An arginine on a strand, with a glutamate immediately after it, marked one side of this site on S-adenosylmethionine decarboxylase proenzyme from Pseudomonadota. The site also took in another strand and a helix bearing both isoleucines and charged residues.

Target sequence: MRSAVDALVPTAFSGSPNGVEPISSRQVTSVTQSQDDKDHFITREGVTFAGSHLIIDLWGAKHLDDMERMETAMRRCVEVCGATLLHIHLHHFAPDGISGVAVLAESHISVHTWPEREYAAFDVFMCGDAKPELAIIELKRAFLPSRIEVGEHLRGVLRD

Starting minibinder, 72 residues: MKKYKLEFIGNIKKFSLSKIFAILQKIGVDNKLAINEQEETDEGIFINYTFEADSEEQLKELIEELEKLRNQ

Every structure and outcome here came from computation, not from experiment. Throughout, replaced residues are the binder's, and the partners they touched are the target's. The baseline is the best design so far.

The first step put tyrosine in place of Lys26, aspartate in place of Gln38, arginine in place of Glu40 and methionine in place of Ile45. The originals met target Glu45, Lys140, Arg141 and Ile137, respectively. The set was predicted to be tolerated, with no real gain, and was not kept. Asp38 formed a salt bridge with Lys140, while Arg40 traded the bridge to Arg141 for like-charge proximity, so the effects may have cancelled.

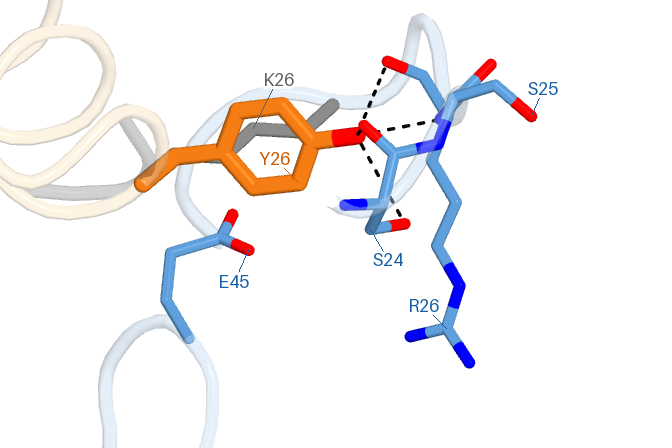
Tyrosine (orange) in place of Lys26 (gray), with target Ser24, Ser25, Arg26 and Glu45 in blue. Only one of the repeated predictions is pictured each time, with dashes for its possible hydrogen bonds; the text follows the consensus of the predictions, so the two can differ.

Next came methionine in place of Gln25, which hydrogen-bonded to Arg44 and touched Glu45, and tryptophan in place of Gln38, which lay against Lys140. The pair ranked far better and became the baseline. In a shifted pose, Met25 rested on Arg44, Val47 and Leu154, and Trp38 covered Ile136, Ile137 and Lys140. Both plausibly buried more nonpolar surface, though this step could not divide the credit.

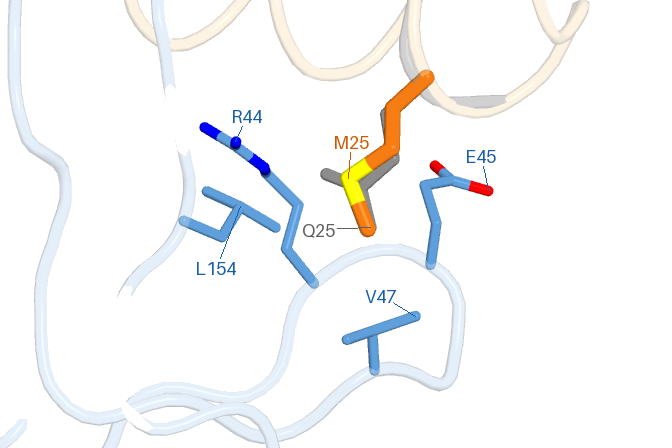
Methionine in place of Gln25, with target Arg44, Glu45, Val47 and Leu154.

Aspartate was then tried in place of Ile35, whose backbone paired with that of Ile148. It ranked far lower, and no reliable pose emerged. A charged residue with little liking for strands may have disrupted the pairing.

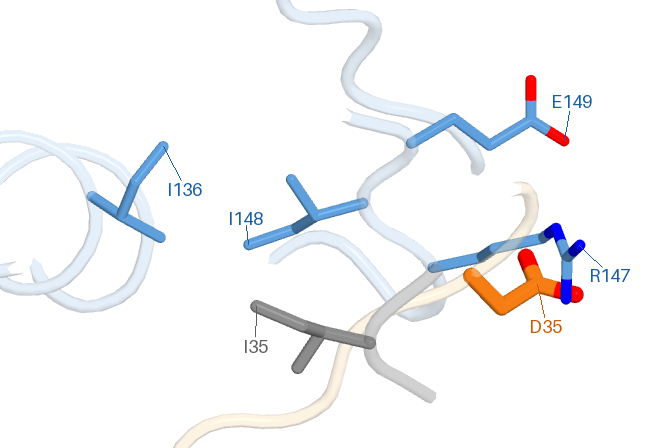
Aspartate in place of Ile35, with target Ile136, Arg147, Ile148 and Glu149.

Asparagine in place of Ile35 altered the same partner of Ile148. This was computed to be strongly unfavorable, again without a dependable pose. Charge alone therefore seemed an insufficient explanation; the position probably needed isoleucine's nonpolar, strand-favoring shape.

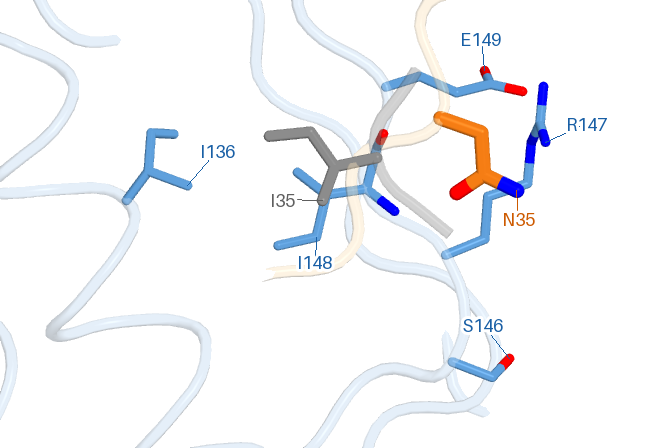
Asparagine in place of Ile35, with target Ile136 and Ser146 through Glu149.

The following step combined lysine in place of Leu6, which had no persistent contact, with tryptophan in place of Phe21, which sat on Val150 and Glu152. It ranked worse. The larger ring also reached Leu54 and Gly151, but the binder moved, and its Asn31 lost backbone pairing with Glu152. Either that movement or a charge disturbing the binder's fold could have been responsible.

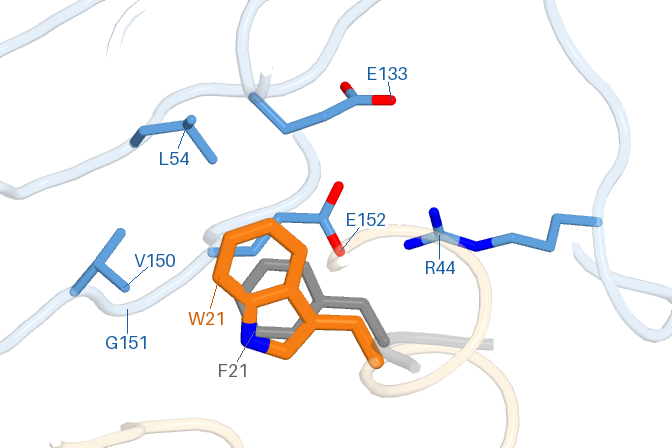
Tryptophan in place of Phe21, with target Leu54, Val150, Gly151 and Glu152.

Methionine went in place of Glu40, the salt-bridge partner of Arg141. The variant was predicted to bind far more weakly. Met40 only grazed the arginine, suggesting that the negative charge was what mattered here.

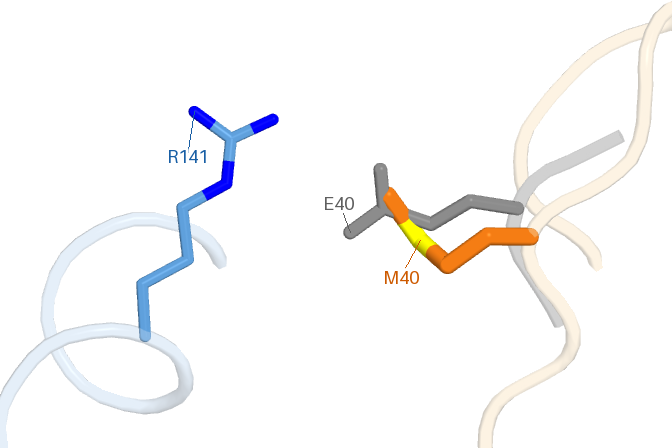
Methionine in place of Glu40, with target Arg141.

Valine in place of Ala53 changed a spot on the binder's third strand with no lasting target contact. It ranked higher and was carried forward. Val53 also stayed off the target, but the pose adjusted and binder Met25 picked up Glu45. Valine may have steadied the strand; the contacts offered no direct explanation.

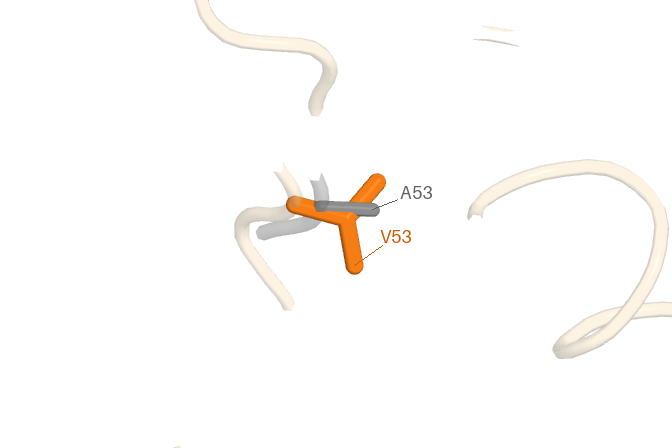
Valine in place of Ala53, with no target residue near enough to draw.

Valine was next put in place of Met25, which now spanned Arg44, Glu45, Val47 and Leu154. This was predicted to be severely damaging. Val25 held none of those contacts, probably because it was too short, and its branching near the backbone also suits helices poorly.

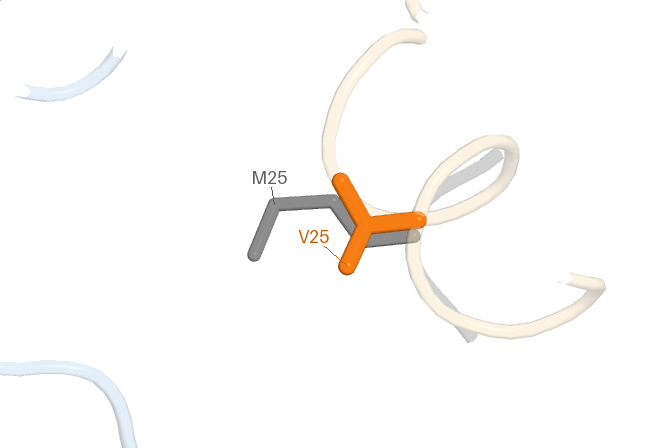
Valine in place of Met25, with no target residue drawn.

With leucine in place of Ala22, which touched Arg44, the design ranked lower. Leu22 reached Glu45 as well, but binder Leu33 came off Val150. A bulky hydrophobic group was perhaps a poor match for these charged neighbors.

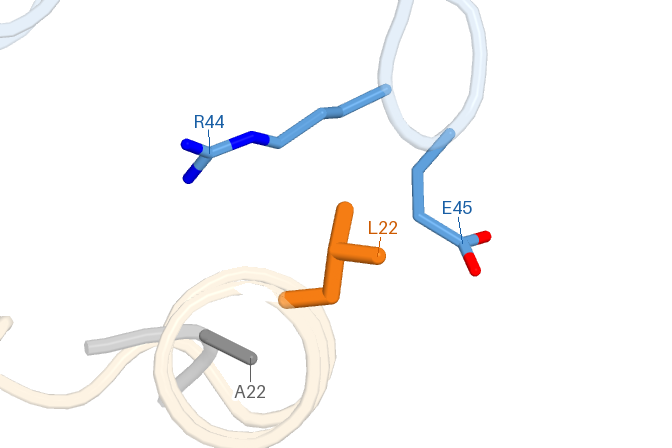
Leucine in place of Ala22, with target Arg44 and Glu45.

Histidine in place of Leu17, which leaned on Glu133, arrived with tyrosine in place of Ile35, the backbone partner of Ile148. Together they ranked far worse. The binder could not be placed with confidence, echoing the earlier Ile35 replacements, although the histidine may have contributed.

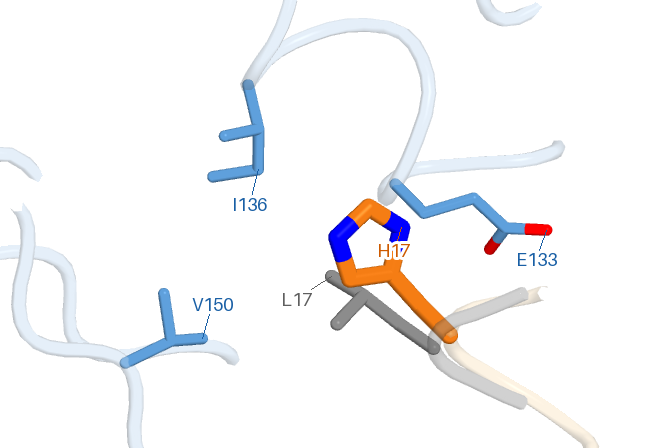
Histidine in place of Leu17, with target Glu133, Ile136 and Val150.

Another step set tyrosine in place of Leu17, beside Glu133, and isoleucine in place of Leu33, which both packed against Val150 and paired with its backbone. Much weaker binding was predicted. Tyr17 added Ile136, but Ile33 kept only the backbone bond, and binder Trp38 lost Ile137. The lost packing likely outweighed the gain.

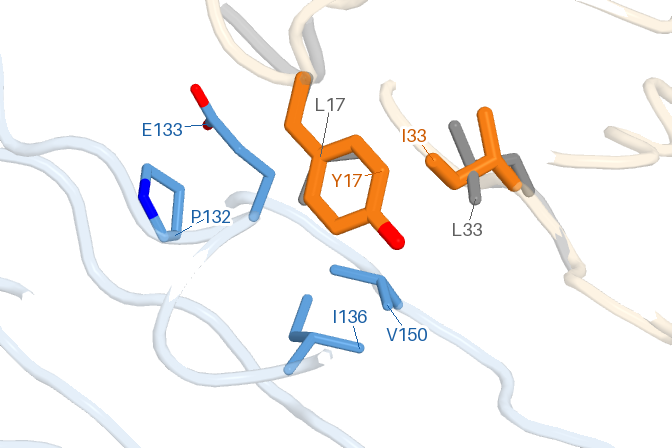
Tyrosine in place of Leu17 and isoleucine in place of Leu33, with target Pro132, Glu133, Ile136 and Val150.

Then came valine in place of Asn31, isoleucine in place of Leu33, phenylalanine in place of Ala34 and glutamine in place of Trp38. Asn31 had hydrogen-bonded to Glu152, Leu33 had held Val150, Ala34 had skimmed Arg147 through Glu149, and Trp38 had covered the target helix. The combination ranked far lower and gave no trustworthy pose. With strand and helix contacts altered together, no single cause could be assigned.

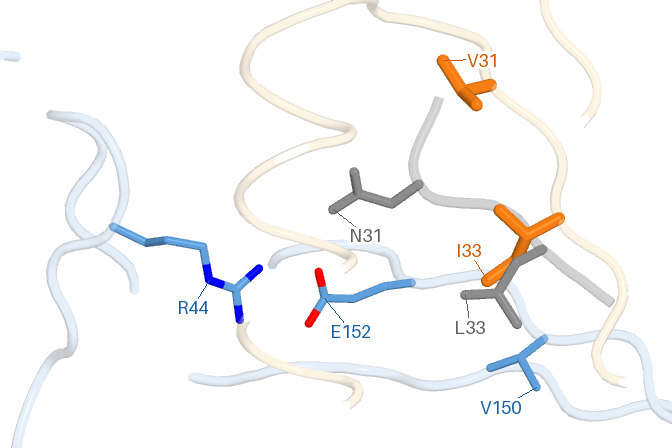
Valine in place of Asn31 and isoleucine in place of Leu33, with target Arg44, Val150 and Glu152.

Alanine in place of Leu33, on Val150, was paired with glutamine in place of Asn36, which hydrogen-bonded to Arg147. The result was computed to be highly unfavorable. Ala33 retained the backbone bond without the packing, and Gln36 merely brushed Lys140, Ser146 and Arg147. Backbone pairing apparently needed side-chain support.

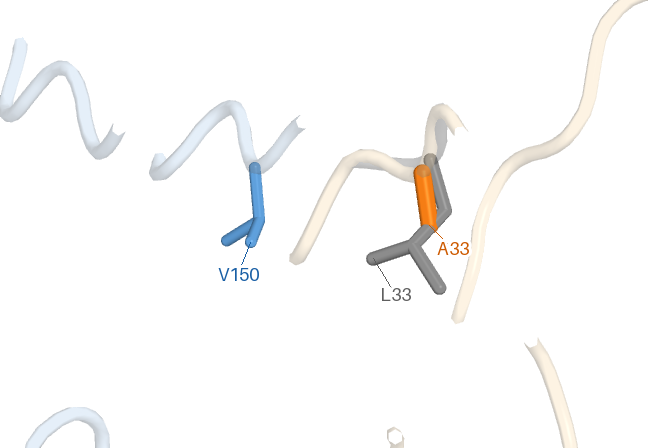
Alanine in place of Leu33, with target Val150.

Tyrosine in place of Leu33 and glutamine in place of Glu40 changed the partners of Val150 and Arg141. This design ranked far worse. Tyr33 preserved both packing and pairing, whereas Gln40 hardly reached the arginine. The missing salt bridge was the likelier cause, given the earlier methionine result there.

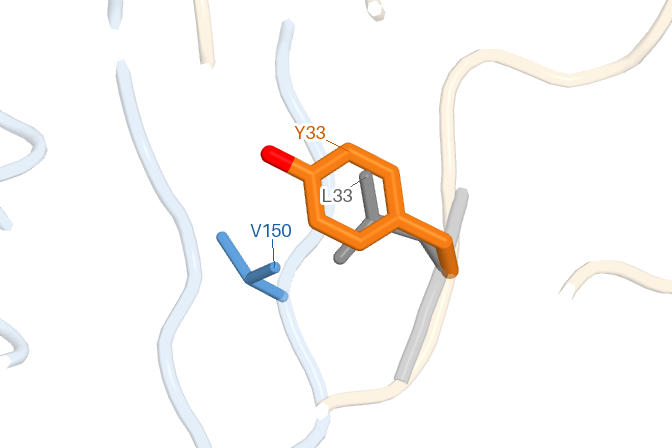
Tyrosine in place of Leu33, with target Val150.

The next step introduced arginine in place of Ile12, glutamine in place of Met25, isoleucine in place of Leu33 and glutamine in place of Trp38. The outgoing residues touched Ile137, the patch around Val47, Val150 and the target helix, respectively. Predicted binding was far weaker. Arg12 still met Ile137 and Gln25 regained hydrogen bonds to Arg44, but the replacements shed packing on Val47, Leu154, Val150 and the helix, and binder Glu40 lost its salt bridge. The restored polar contacts seemingly could not compensate.

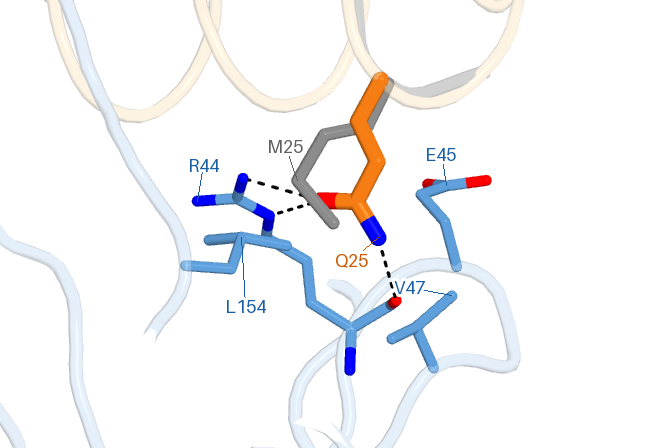
Glutamine in place of Met25, with target Arg44, Glu45, Val47 and Leu154.

Asparagine in place of Lys2 and glutamine in place of Lys5 accompanied threonine in place of Ser18 and aspartate in place of Ala22. The lysines had no stable contacts, Ser18 grazed Arg44 and Glu133, and Ala22 touched Arg44. The set was predicted to be advantageous and became the baseline. Asp22 formed a salt bridge with Arg44 despite lying near Glu45, Thr18 made only glancing contacts, and the other replacements stayed off the target. The bridge was a plausible source of the gain, but was never tested alone.

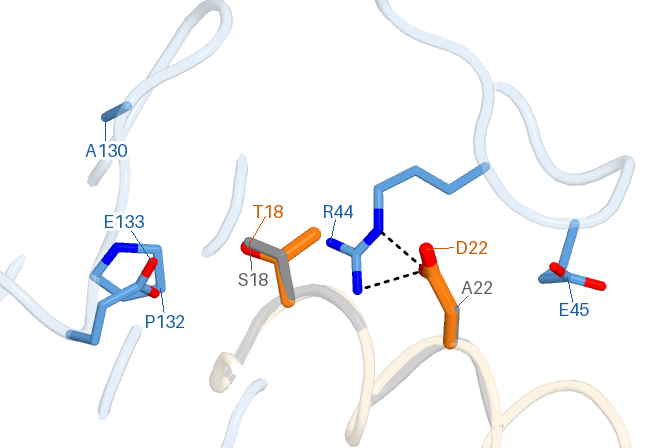
Aspartate in place of Ala22 and threonine in place of Ser18, with target Arg44, Glu45, Ala130, Pro132 and Glu133.

Alanine was put in place of Met25, which still lay across Arg44, Glu45, Val47 and Leu154. It ranked lower. Ala25 made no sustained contact, and since alanine suits helices, lost reach seemed the problem it shared with valine.

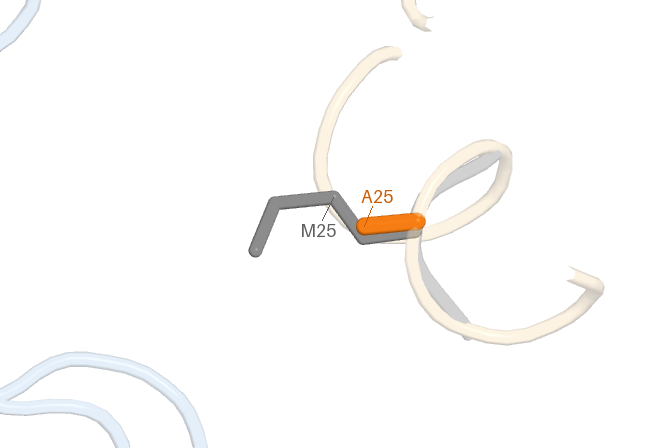
Alanine in place of Met25, with no target residue drawn.

A further step brought valine in place of Phe8, serine in place of Leu17, lysine in place of Glu39 and aspartate in place of Glu52. Phe8 had touched target Ala7, Leu17 had met Pro132 and Glu133, and Glu39 had rested on target Phe13, while Glu52 had no regular partner. The variant ranked far worse. Val8 moved to target Leu8, Lys39 left Phe13, and Ser17 lost Pro132 and its backbone hydrogen bond to Glu133. Reduced packing may have been responsible, though no replacement was isolated.

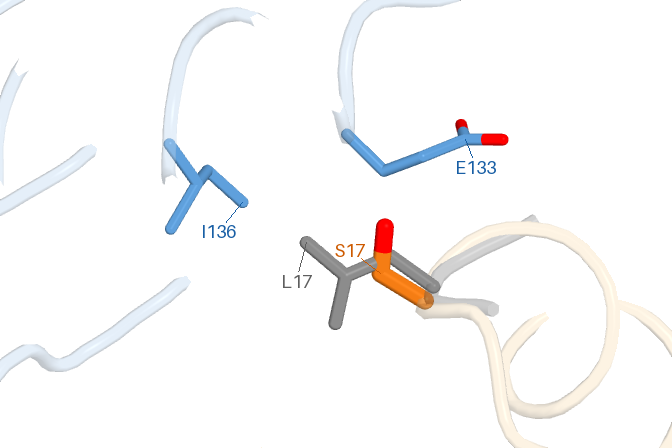
Serine in place of Leu17, with target Glu133 and Ile136.

The best design overall thus carried Asn2, Gln5, Thr18, Asp22, Met25, Trp38 and Val53. It ranked far better than the start, and its interface was modelled with confidence.

Final sequence: MNKYQLEFIGNIKKFSLTKIFDILMKIGVDNKLAINEWEETDEGIFINYTFEVDSEEQLKELIEELEKLRNQ

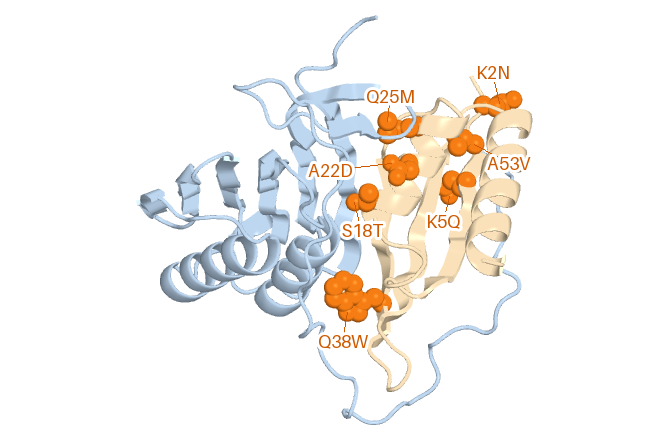
The final complex, with the target pale blue, the binder pale orange and side chains that differ from the start as orange spheres.

The predictions favored a binder whose backbone at Asn31, Leu33 and Ile35 paired with target Glu152, Val150 and Ile148, with leucine also packing against Val150. Around that strand they favored nonpolar side chains: a long one at binder position 25 reaching target Val47 and Leu154, tryptophan at 38 over target Ile136 and Ile137, and the original Leu17 and Phe21, although of these only position 25 was tested alone. They also favored an acid at binder position 40 facing target Arg141, probably another at 22 facing target Arg44, and valine at 53 away from the interface. They argued against small polar residues at binder position 35, short side chains at 25, leucine at 22 and loss of the negative charge at 40.